How does an antibody grip a surface where long, positively charged side chains crowd around a small greasy patch and stretches of exposed backbone? That is the problem posed by our target, a deazaflavin-dependent nitroreductase family protein from Actinomycetes.

Here is the target: MVLSKRVARFNRVATNRVLGPLTKGLPGFGTIVHRGRKSGRTYRTPVNVFRAGDGFVVALTYGPQADWVRNVLAAGGCGIEMRGQVVETTRPRLVHDEKRTSMPAGVRQVLSVVGVTDFLFLDRVS

And here is our starting antibody Fv: VH: EVQLVQSGAEVKKPGESLKISCKGSGYDTEYQILGWVRQMPGKGLEWMGDIFFWDSDTTYSEKFKVQVTISADKSISTAYLQWSSLKASDTAMYYCARKGGNWTLSIDRIFYYWGQGTLVTVSS VL: DIVMTQTPLSLSVTPGQPASISCRSSQSLVDDAGNNLLHWYLQKPGQSPQLLIYKASNRASGVPDRFSGSGSGTDFTLKISRVEAEDVGVYYCSQSLQMPLTFGQGTKVEIK

Predicted starting complex, target first:
Amino acid sequence: MVLSKRVARFNRVATNRVLGPLTKGLPGFGTIVHRGRKSGRTYRTPVNVFRAGDGFVVALTYGPQADWVRNVLAAGGCGIEMRGQVVETTRPRLVHDEKRTSMPAGVRQVLSVVGVTDFLFLDRVS
Amino acid sequence: EVQLVQSGAEVKKPGESLKISCKGSGYDTEYQILGWVRQMPGKGLEWMGDIFFWDSDTTYSEKFKVQVTISADKSISTAYLQWSSLKASDTAMYYCARKGGNWTLSIDRIFYYWGQGTLVTVSS
Amino acid sequence: DIVMTQTPLSLSVTPGQPASISCRSSQSLVDDAGNNLLHWYLQKPGQSPQLLIYKASNRASGVPDRFSGSGSGTDFTLKISRVEAEDVGVYYCSQSLQMPLTFGQGTKVEIK
């Protein structure tokens, strides 16, 4: 059992490593690499990420108040790991969009059923 | 250009309440962390706490947690530091300071921008 | 709480001469990405603090290259290669690794 912060962090990282690779090949899957806004520790959060122009958009399935979203907003960006590569991002923007216009048509229908209307837009750091 | 403009100096008596302000300008995001720093006369700097404007999440130094209230009104880009009952030992200079913006890509409390300070004098 | 200890607390320097200020933390300031979360501020007489050095060795925008920072872990140094009259004031180190954020006691730099 975990007796220290290092052991607990290892267990969390190990879990993300196993699940992360298993989902990387699926359309729209990525991992947000972000730091806790109070702890400063690095966390990895699996998300569905899509292209939005030269940048990215993430559907907020757990809403805009999720801890990872707050961390990204406070930091002014995050890493996105996709297909084994990490892309740095900046200028996070929360957008409420009831028509889900930034999503592919099939994805819009799925998100409509589960009631997701909030999105995070990110610019690629050149 | 980022600017932090604080409210003017205050002269108060023990037991009175006070709310001082720090208004920010020159930046394009409500996703800011702004801290308050105390400097007692002839002494060094003490971090009191900070606030994330977007959700009003506050973090306090344990020393100050019950002595002051930190708040913000993000619609006017203003943070506040408030006492319900001032003591003579609250006599100090109070600075607001803002963490670097989006271009720093950092959650670290590296205070790039500082207000001019608000002198609070509490005496009978 | 992480205690930050500066030495010396006061420094009198002949113009044009170097100055060196030490900052020691009660525990390592290295985060999980390998950054040293140690910063230096200068408070000139009658002014607000201003950032000089962040993350141990990086000069903030507009800071002259006569200022340099070094060190890692628990021991850090700020150096001024040639002190000028405008460099007088109180220098503070600060850590941002964990809450509460803490400052050193300050080092007052004066011109002889």
């Amino acid at each position: 059992m975990v007796l220290s912060k290092r052991v607990a962090r290892f267990n969390r990282v190990a879990t993300n490593r196993v699940l992360g690779p298993l989902t990387k090949g699926l359309p729209g899957f990525g991992t947000i690499v972000h730091r806790g806004r109070k702890s400063g520790r690095t966390y990895r959060t699996p998300v569905n990420v899509f292209r939005a122009g030269d940048g990215f958009v993430v559907a907020l399935t757990y809403g805009p108040q999720a801890d990872w979203v707050r961390n990204v907003l406070a930091a002014g960006g995050c890493g996105i790991e996709m297909r084994g590569q990490v892309v740095e991002t900046t200028r996070p923007r929360l957008v409420h969009d009831e028509k889900r216009t930034s999503m592919p048509a099939g994805v819009r229908q799925v998100l409509s059923v589960v009631g997701v209307t909030d999105f995070l837009f990110l610019d690629r750091v050149s | 250009e980022v600017q932090l403009v604080q409210s003017g100096a205050e002269v108060k008596k023990p037991g009175e309440s006070l709310k001082i302000s720090c208004k920010g300008s020159g930046y394009d995001t409500e996703y800011q962390i702004l801290g308050w720093v105390r400097q007692m006369p002839g002494k060094g700097l003490e971090w009191m706490g900070d606030i994330f404007f977007w959700d009003s999440d506050t973090t306090y130094s344990e020393k100050f947690k019950v002595q002051v209230t930190i708040s913000a009104d993000k619609s006017i880009s203003t943070a506040y530091l408030q006492w319900s009952s001032l003591k003579a030992s609250d006599t100090a200079m109070y600075y607001c300071a803002r963490k670097g913006g989006n271009w720093t890509l950092s959650i670290d409390r590296i205070f790039y921008y500082w207000g001019q300070g608000t002198l609070v004098t509490v005496s009978s | 709480d992480i205690v930050m200890t500066q030495t010396p607390l006061s420094l009198s320097v002949t113009p044009g001469q170097p100055a060196s200020i030490s900052c020691r933390s009660s525990q390592s300031l290295v985060d999980d990405a390998g950054n040293n979360l140690l910063h230096w501020y200068l408070q000139k007489p009658g002014q607000s603090p201003q950032l000089l050095i962040y993350k141990a060795s990086n000069r903030a925008s507009g800071v002259p290259d006569r200022f340099s920072g070094s060190g890692s872990g628990t021991d850090f140094t700020l150096k001024i290669s040639r002190v000028e009259a405008e460099d007088v004031g109180v220098y503070y180190c600060s850590q941002s690794l964990q809450m509460p954020l803490t400052f050193g006691q300050g080092t007052k730099v004066e011109i002889k």

Every structure and effect comes from comparing computer predictions, and nothing is measured. Numbering runs sequentially along each chain. Antibody residues are marked heavy-chain or light-chain; the rest are the target's. We compare each design with the parent sequence, the best so far, and only improvements carry forward.

We begin with heavy-chain T59L+K99T+I107L and light-chain L97E, which seem to hurt predicted binding badly. In the parent's CDR-H3, heavy-chain K99 hydrogen-bonds to the target's A74 backbone, and heavy-chain I107 nestles among R35, R37, A74 and A75. The variant cannot be placed reliably, so we cannot tell what fails.

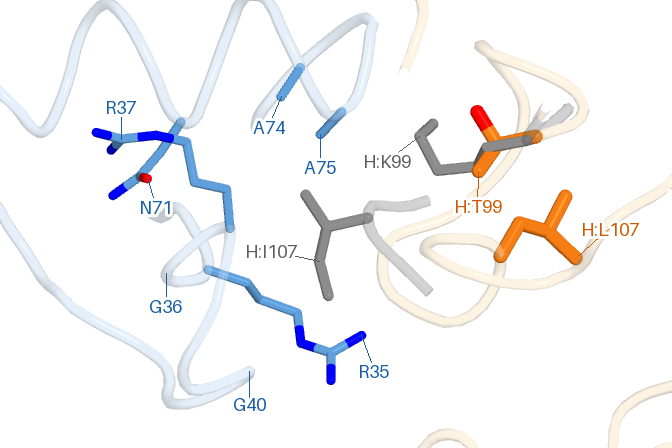
Heavy-chain K99T+I107L is overlaid on the parent pose near R35, R37 and A74, with old side chains gray, new ones orange and target residues blue. These views use one predicted model apiece and draw its polar contacts as dashes; some don't hold up in repeat predictions, and the text doesn't count them.

The predicted effect of heavy-chain N102Q+S106Y is detrimental. Heavy-chain position 102 only grazes the target either way. The tyrosine trades serine's backbone hydrogen bond with A75 for contact with R35, which loses its salt bridge to heavy-chain D108. Perhaps the ring crowds that charge pair.

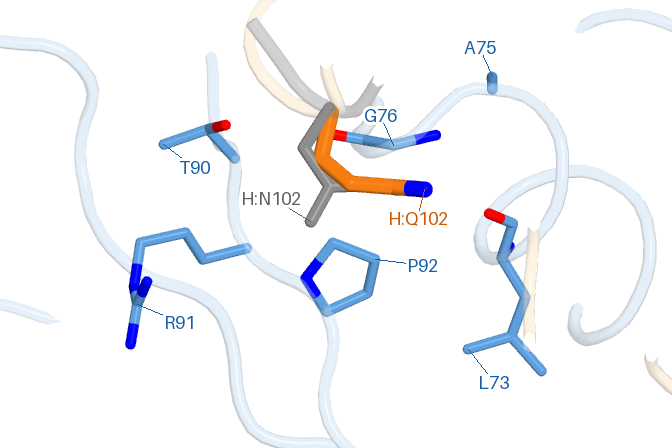
Heavy-chain N102Q appears beside A75, G76 and T90.

With heavy-chain K99Y+N102G, the complex is expected to form less readily. The tyrosine loses lysine's bond to A74, and the glycine merely brushes A75. Heavy-chain D50 gains a salt bridge to R37, but heavy-chain L105 and S106 release T90 and A75, suggesting an unsettled CDR-H3.

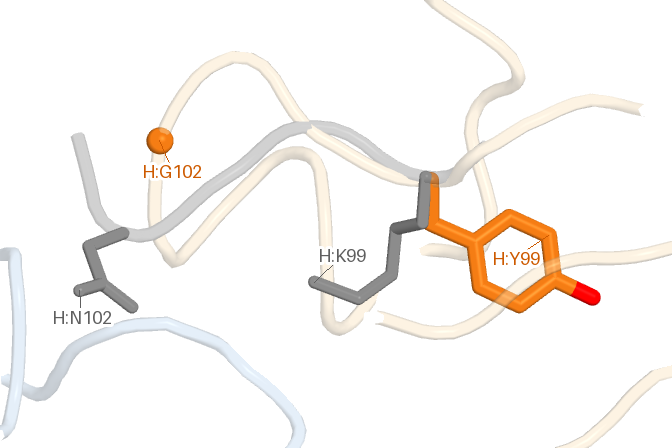
Heavy-chain K99Y+N102G is shown with the parent overlaid on the new pose.

Given heavy-chain D55Q+L105S+I107L and light-chain L97F, predicted affinity falls steeply. We remove the charge that pairs with R70 and the leucine resting on T90. Either could matter, but no dependable pose emerges to tell us.

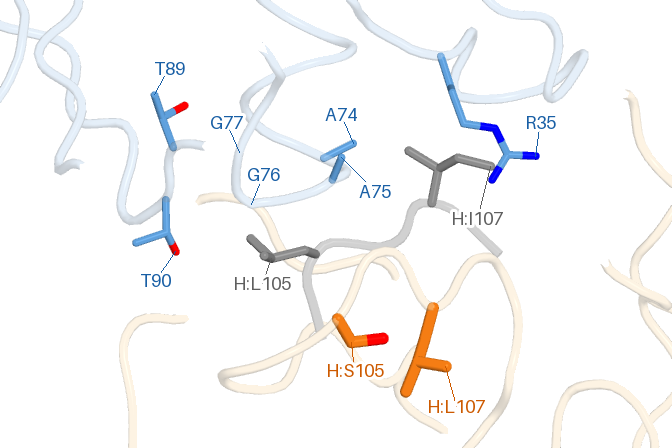
Heavy-chain L105S+I107L is overlaid on the parent pose near R35, A75 and T90.

Heavy-chain F52Y+L105W with light-chain L37E+M99L seems very harmful to predicted binding. Heavy-chain F52, in CDR-H2, sits among R37, R70, L73 and A74, where an extra hydroxyl may not fit. Without a credible complex, that remains a guess.

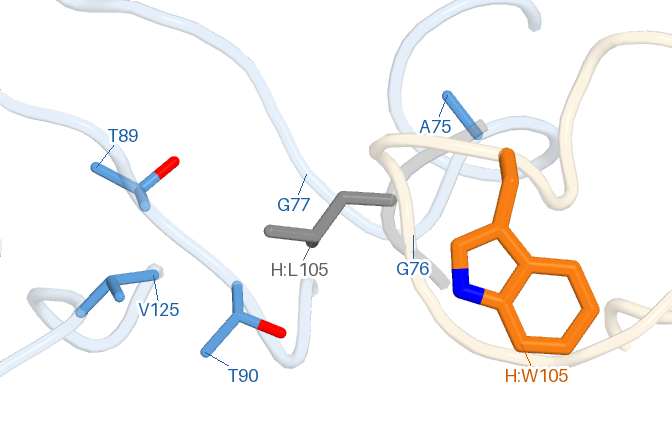
Heavy-chain L105W is overlaid on the parent pose near T89 and T90.

The computed effect of heavy-chain W54V+K99H+D108W with light-chain D32H is strongly detrimental. The original residues cover L73 and L94, bond to A74, pair with R35 and bond to T42, respectively. With all of these altered, the antibody finds no trustworthy position.

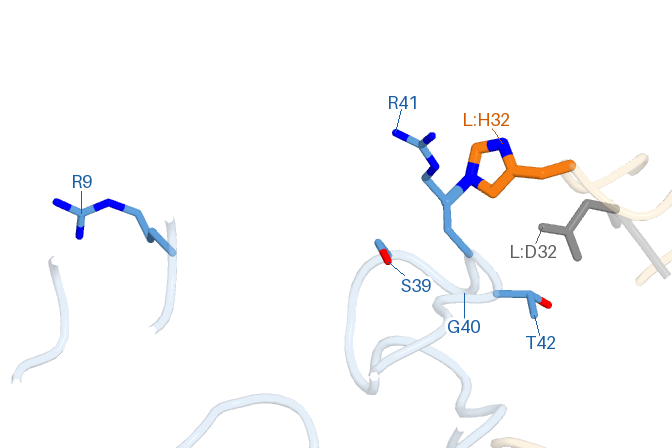
Light-chain D32H appears beside R41 and T42.

Upon heavy-chain T58K with light-chain D32Y, the modelled complex forms less readily. The lysine's backbone bonds to K38. The tyrosine, in CDR-L1, gives up aspartate's hydrogen bonds to T42 and bonds to G79 and E88 instead. But the antibody shifts, and heavy-chain L105 and S106 lose their hold. New contacts need not repay lost ones.

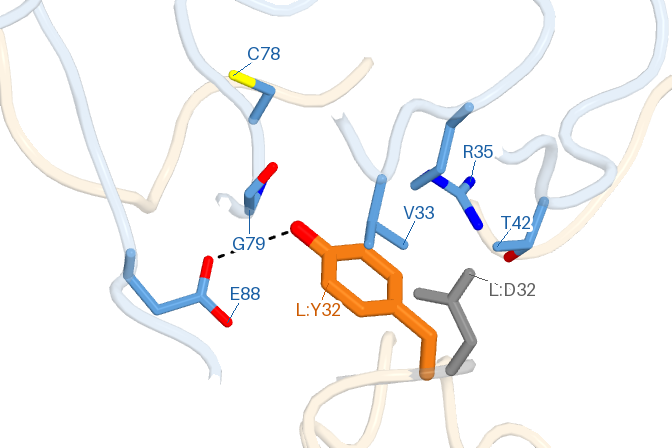
Light-chain D32Y appears near T42, G79 and E88, with the parent overlaid on the new pose.

With heavy-chain W54Y, affinity is expected to increase. The tryptophan lies against L73 and L94. Tyrosine keeps both, adds contact with R70, and hydrogen-bonds to Q65 and the P64 backbone. A ring with a polar tip apparently suits this greasy patch and its polar rim. This becomes the parent sequence.

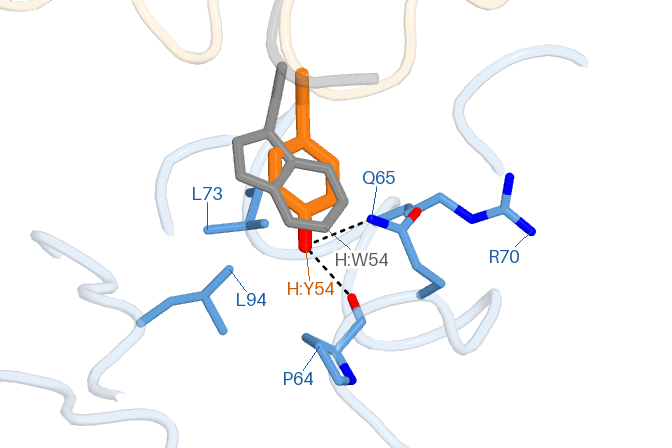
Heavy-chain W54Y appears among P64, Q65, R70, L73 and L94.

Heavy-chain Y54R+D57Y+I107L with light-chain D32N seems to damage predicted binding severely. Heavy-chain D57 pairs with R37 and K38 in the parent, so we are removing acids and adding arginine opposite a positive surface. Repulsion is plausible, though we have no reliable pose.

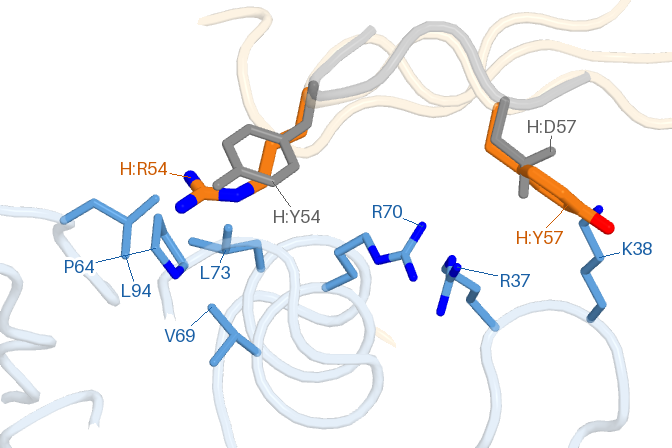
Heavy-chain Y54R+D57Y is overlaid on the parent pose near R37, K38 and R70.

The effect of heavy-chain F52L+S106G on computed binding is very unfavorable. Leucine may fill the space between R37 and A74 less well than phenylalanine, while glycine may loosen the backbone that bonds to A75. The placement is too uncertain to separate these ideas.

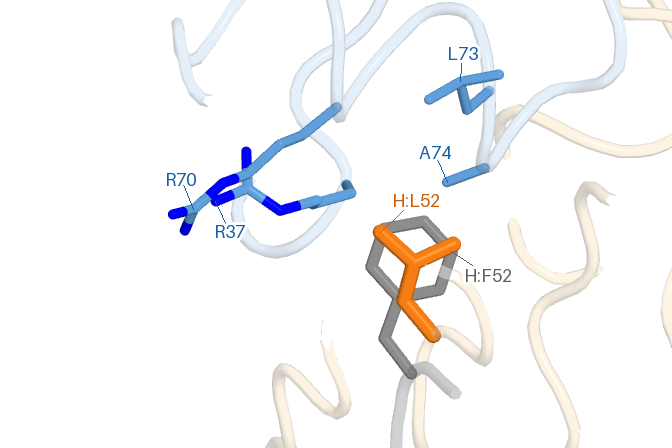
Heavy-chain F52L appears among R37, R70, L73 and A74.

With heavy-chain S106Y alone, the complex is predicted to form less readily. The backbone bond to A75 disappears, and the ring finds no lasting partner. Heavy-chain W103 gains contact around G77, but heavy-chain L105 leaves T90. The loop seems to accommodate this bulk poorly.

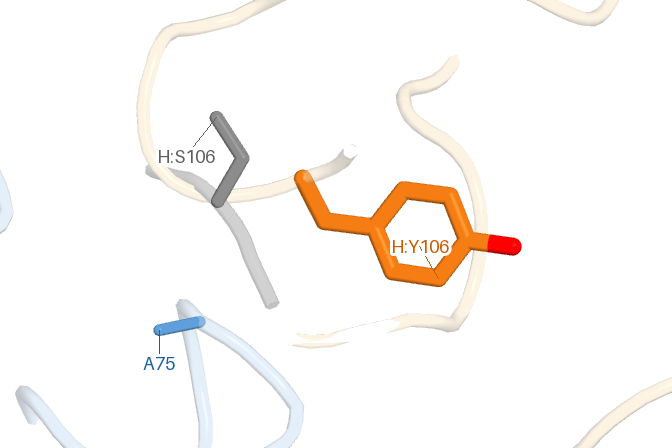
Heavy-chain S106Y appears beside A75.

Given heavy-chain K99N+F111Y, we expect affinity to decrease. Asparagine, shorter than lysine, only skims A74, and neither aromatic residue engages the target. Again, CDR-H3 loses its contact with T90 and its bond to A75.

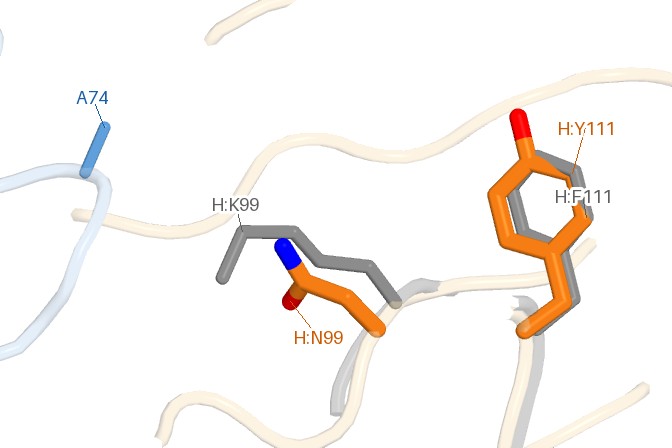
Heavy-chain K99N+F111Y is shown with A74.

Heavy-chain Y54M+I107L seems to hurt modelled binding greatly. Methionine still meets R70 and L73, but loses tyrosine's hydrogen bonds and its reach to L94. Leucine loses isoleucine's contact with A74, and the antibody shifts. Either change could be responsible.

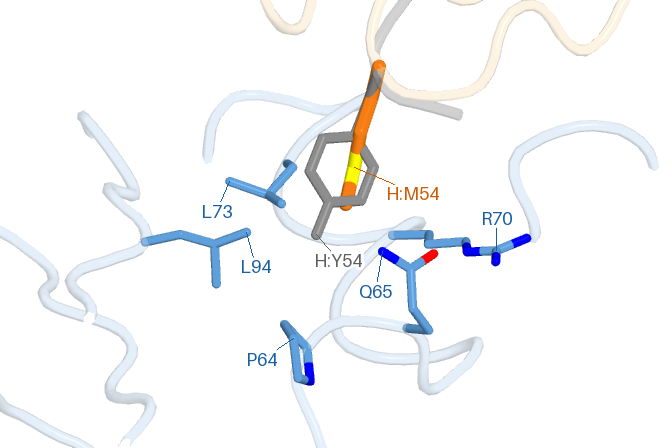
Heavy-chain Y54M appears among P64, Q65, R70, L73 and L94.

The predicted effect of heavy-chain K99R+T104A+S106G with light-chain M99Y is favorable. Arginine bonds to the R37 backbone, where lysine used A74. Alanine meets V125, and the CDR-L3 tyrosine lies against K38, which methionine hardly reaches. Glycine gives up the A75 bond, but the pose moves, and the backbones of heavy-chain N102 and W103 take over that job. Perhaps smaller side chains let the loop resettle, though no single change earns the credit. All four enter the parent sequence.

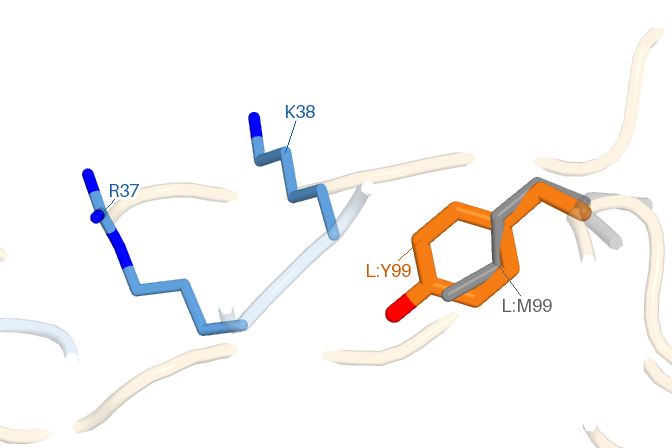
Light-chain M99Y appears beside R37 and K38.

Upon heavy-chain Y31F with light-chain L101W, the computed complex forms more readily. The CDR-H1 phenylalanine keeps L73 but drops L94, and light-chain position 101 has no persistent target contact before or after. So the direct contacts do not explain the gain. It may be indirect, since heavy-chain W103 now reaches V33 and G79, and heavy-chain R109 bonds to the R37 backbone. We keep both changes.

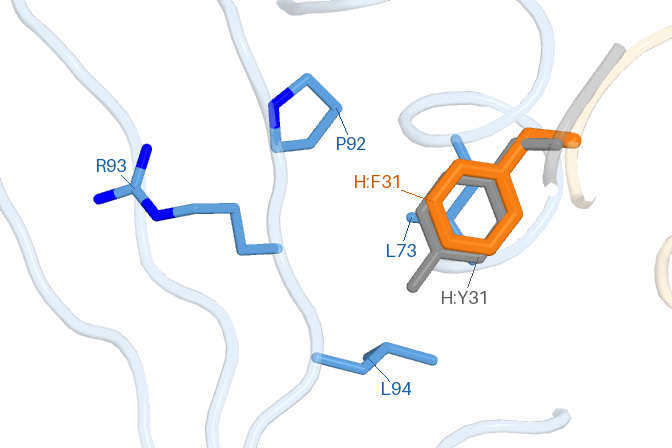
Heavy-chain Y31F appears beside L73 and L94.

With heavy-chain F31L+D55P+D108P and light-chain D32T, affinity is expected to drop sharply. The aspartates serving R70, R35 and T42 all go, and prolines may distort both heavy-chain loops they enter. No convincing pose results.

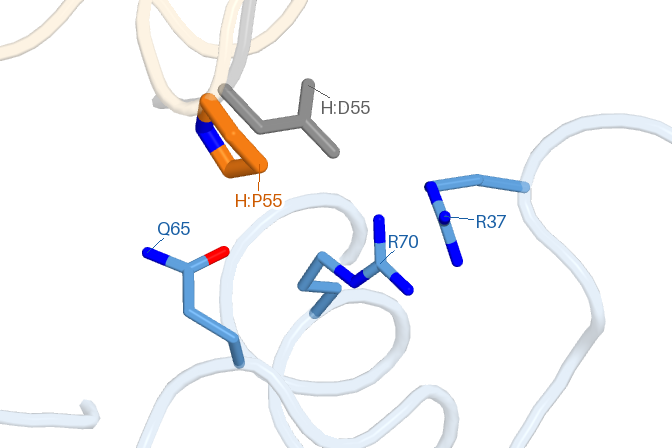
Heavy-chain D55P is overlaid on the parent pose near R37, Q65 and R70.

Heavy-chain D55L alone seems to hurt predicted binding. Leucine abandons the salt bridge with R70 and leans on Q65, which loses its contact with heavy-chain Y54. Heavy-chain D57 picks up R37, apparently without making up the difference.

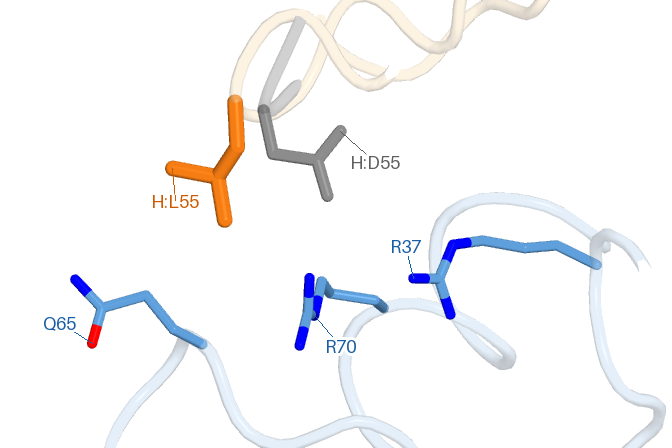
Heavy-chain D55L appears beside R37, Q65 and R70.

Our best design therefore carries heavy-chain Y31F+W54Y+K99R+T104A+S106G and light-chain M99Y+L101W, and is predicted to bind far better than the start.

Here is its sequence: VH: EVQLVQSGAEVKKPGESLKISCKGSGYDTEFQILGWVRQMPGKGLEWMGDIFFYDSDTTYSEKFKVQVTISADKSISTAYLQWSSLKASDTAMYYCARRGGNWALGIDRIFYYWGQGTLVTVSS VL: DIVMTQTPLSLSVTPGQPASISCRSSQSLVDDAGNNLLHWYLQKPGQSPQLLIYKASNRASGVPDRFSGSGSGTDFTLKISRVEAEDVGVYYCSQSLQYPWTFGQGTKVEIK

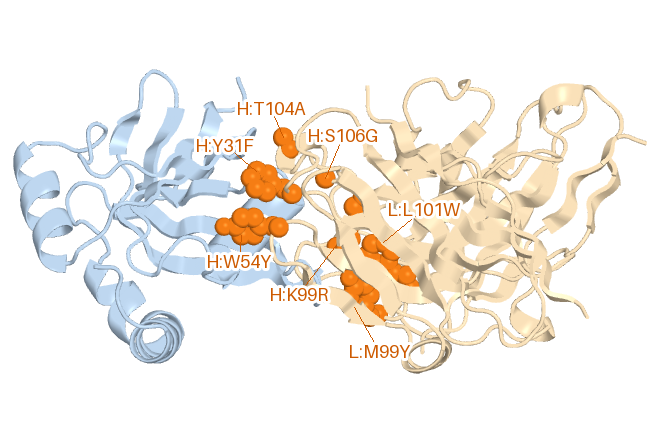
The whole final complex shows the target in pale blue and the antibody in pale orange, with changed side chains as orange spheres.

So what does this target want? The predictions favor acids opposite its positive charges: heavy-chain D55 at R70, heavy-chain D57 at K38 and heavy-chain D108 at R35, with light-chain D32 hydrogen-bonding to T42. They favor aromatic rings at heavy-chain 31, 52 and 54 around the helix bearing L73 and A74, especially a tyrosine at 54 that also reaches the polar rim.

In the favored CDR-H3, heavy-chain W103 spreads across the surface from V33 to G79, heavy-chain N102 and W103 hold the A75 backbone, and heavy-chain R99 and R109 bond to backbone around R37. Heavy-chain 104 and 106 are small, and light-chain Y99 covers K38.

The predictions argue against leucine at heavy-chain 55, tyrosine at heavy-chain 106, and stripping several acids at once. Be wary, too, of heavy-chain I107L, of replacing heavy-chain F52, and of departing from lysine or arginine at heavy-chain 99. These appear only in poorer designs, although always alongside other changes.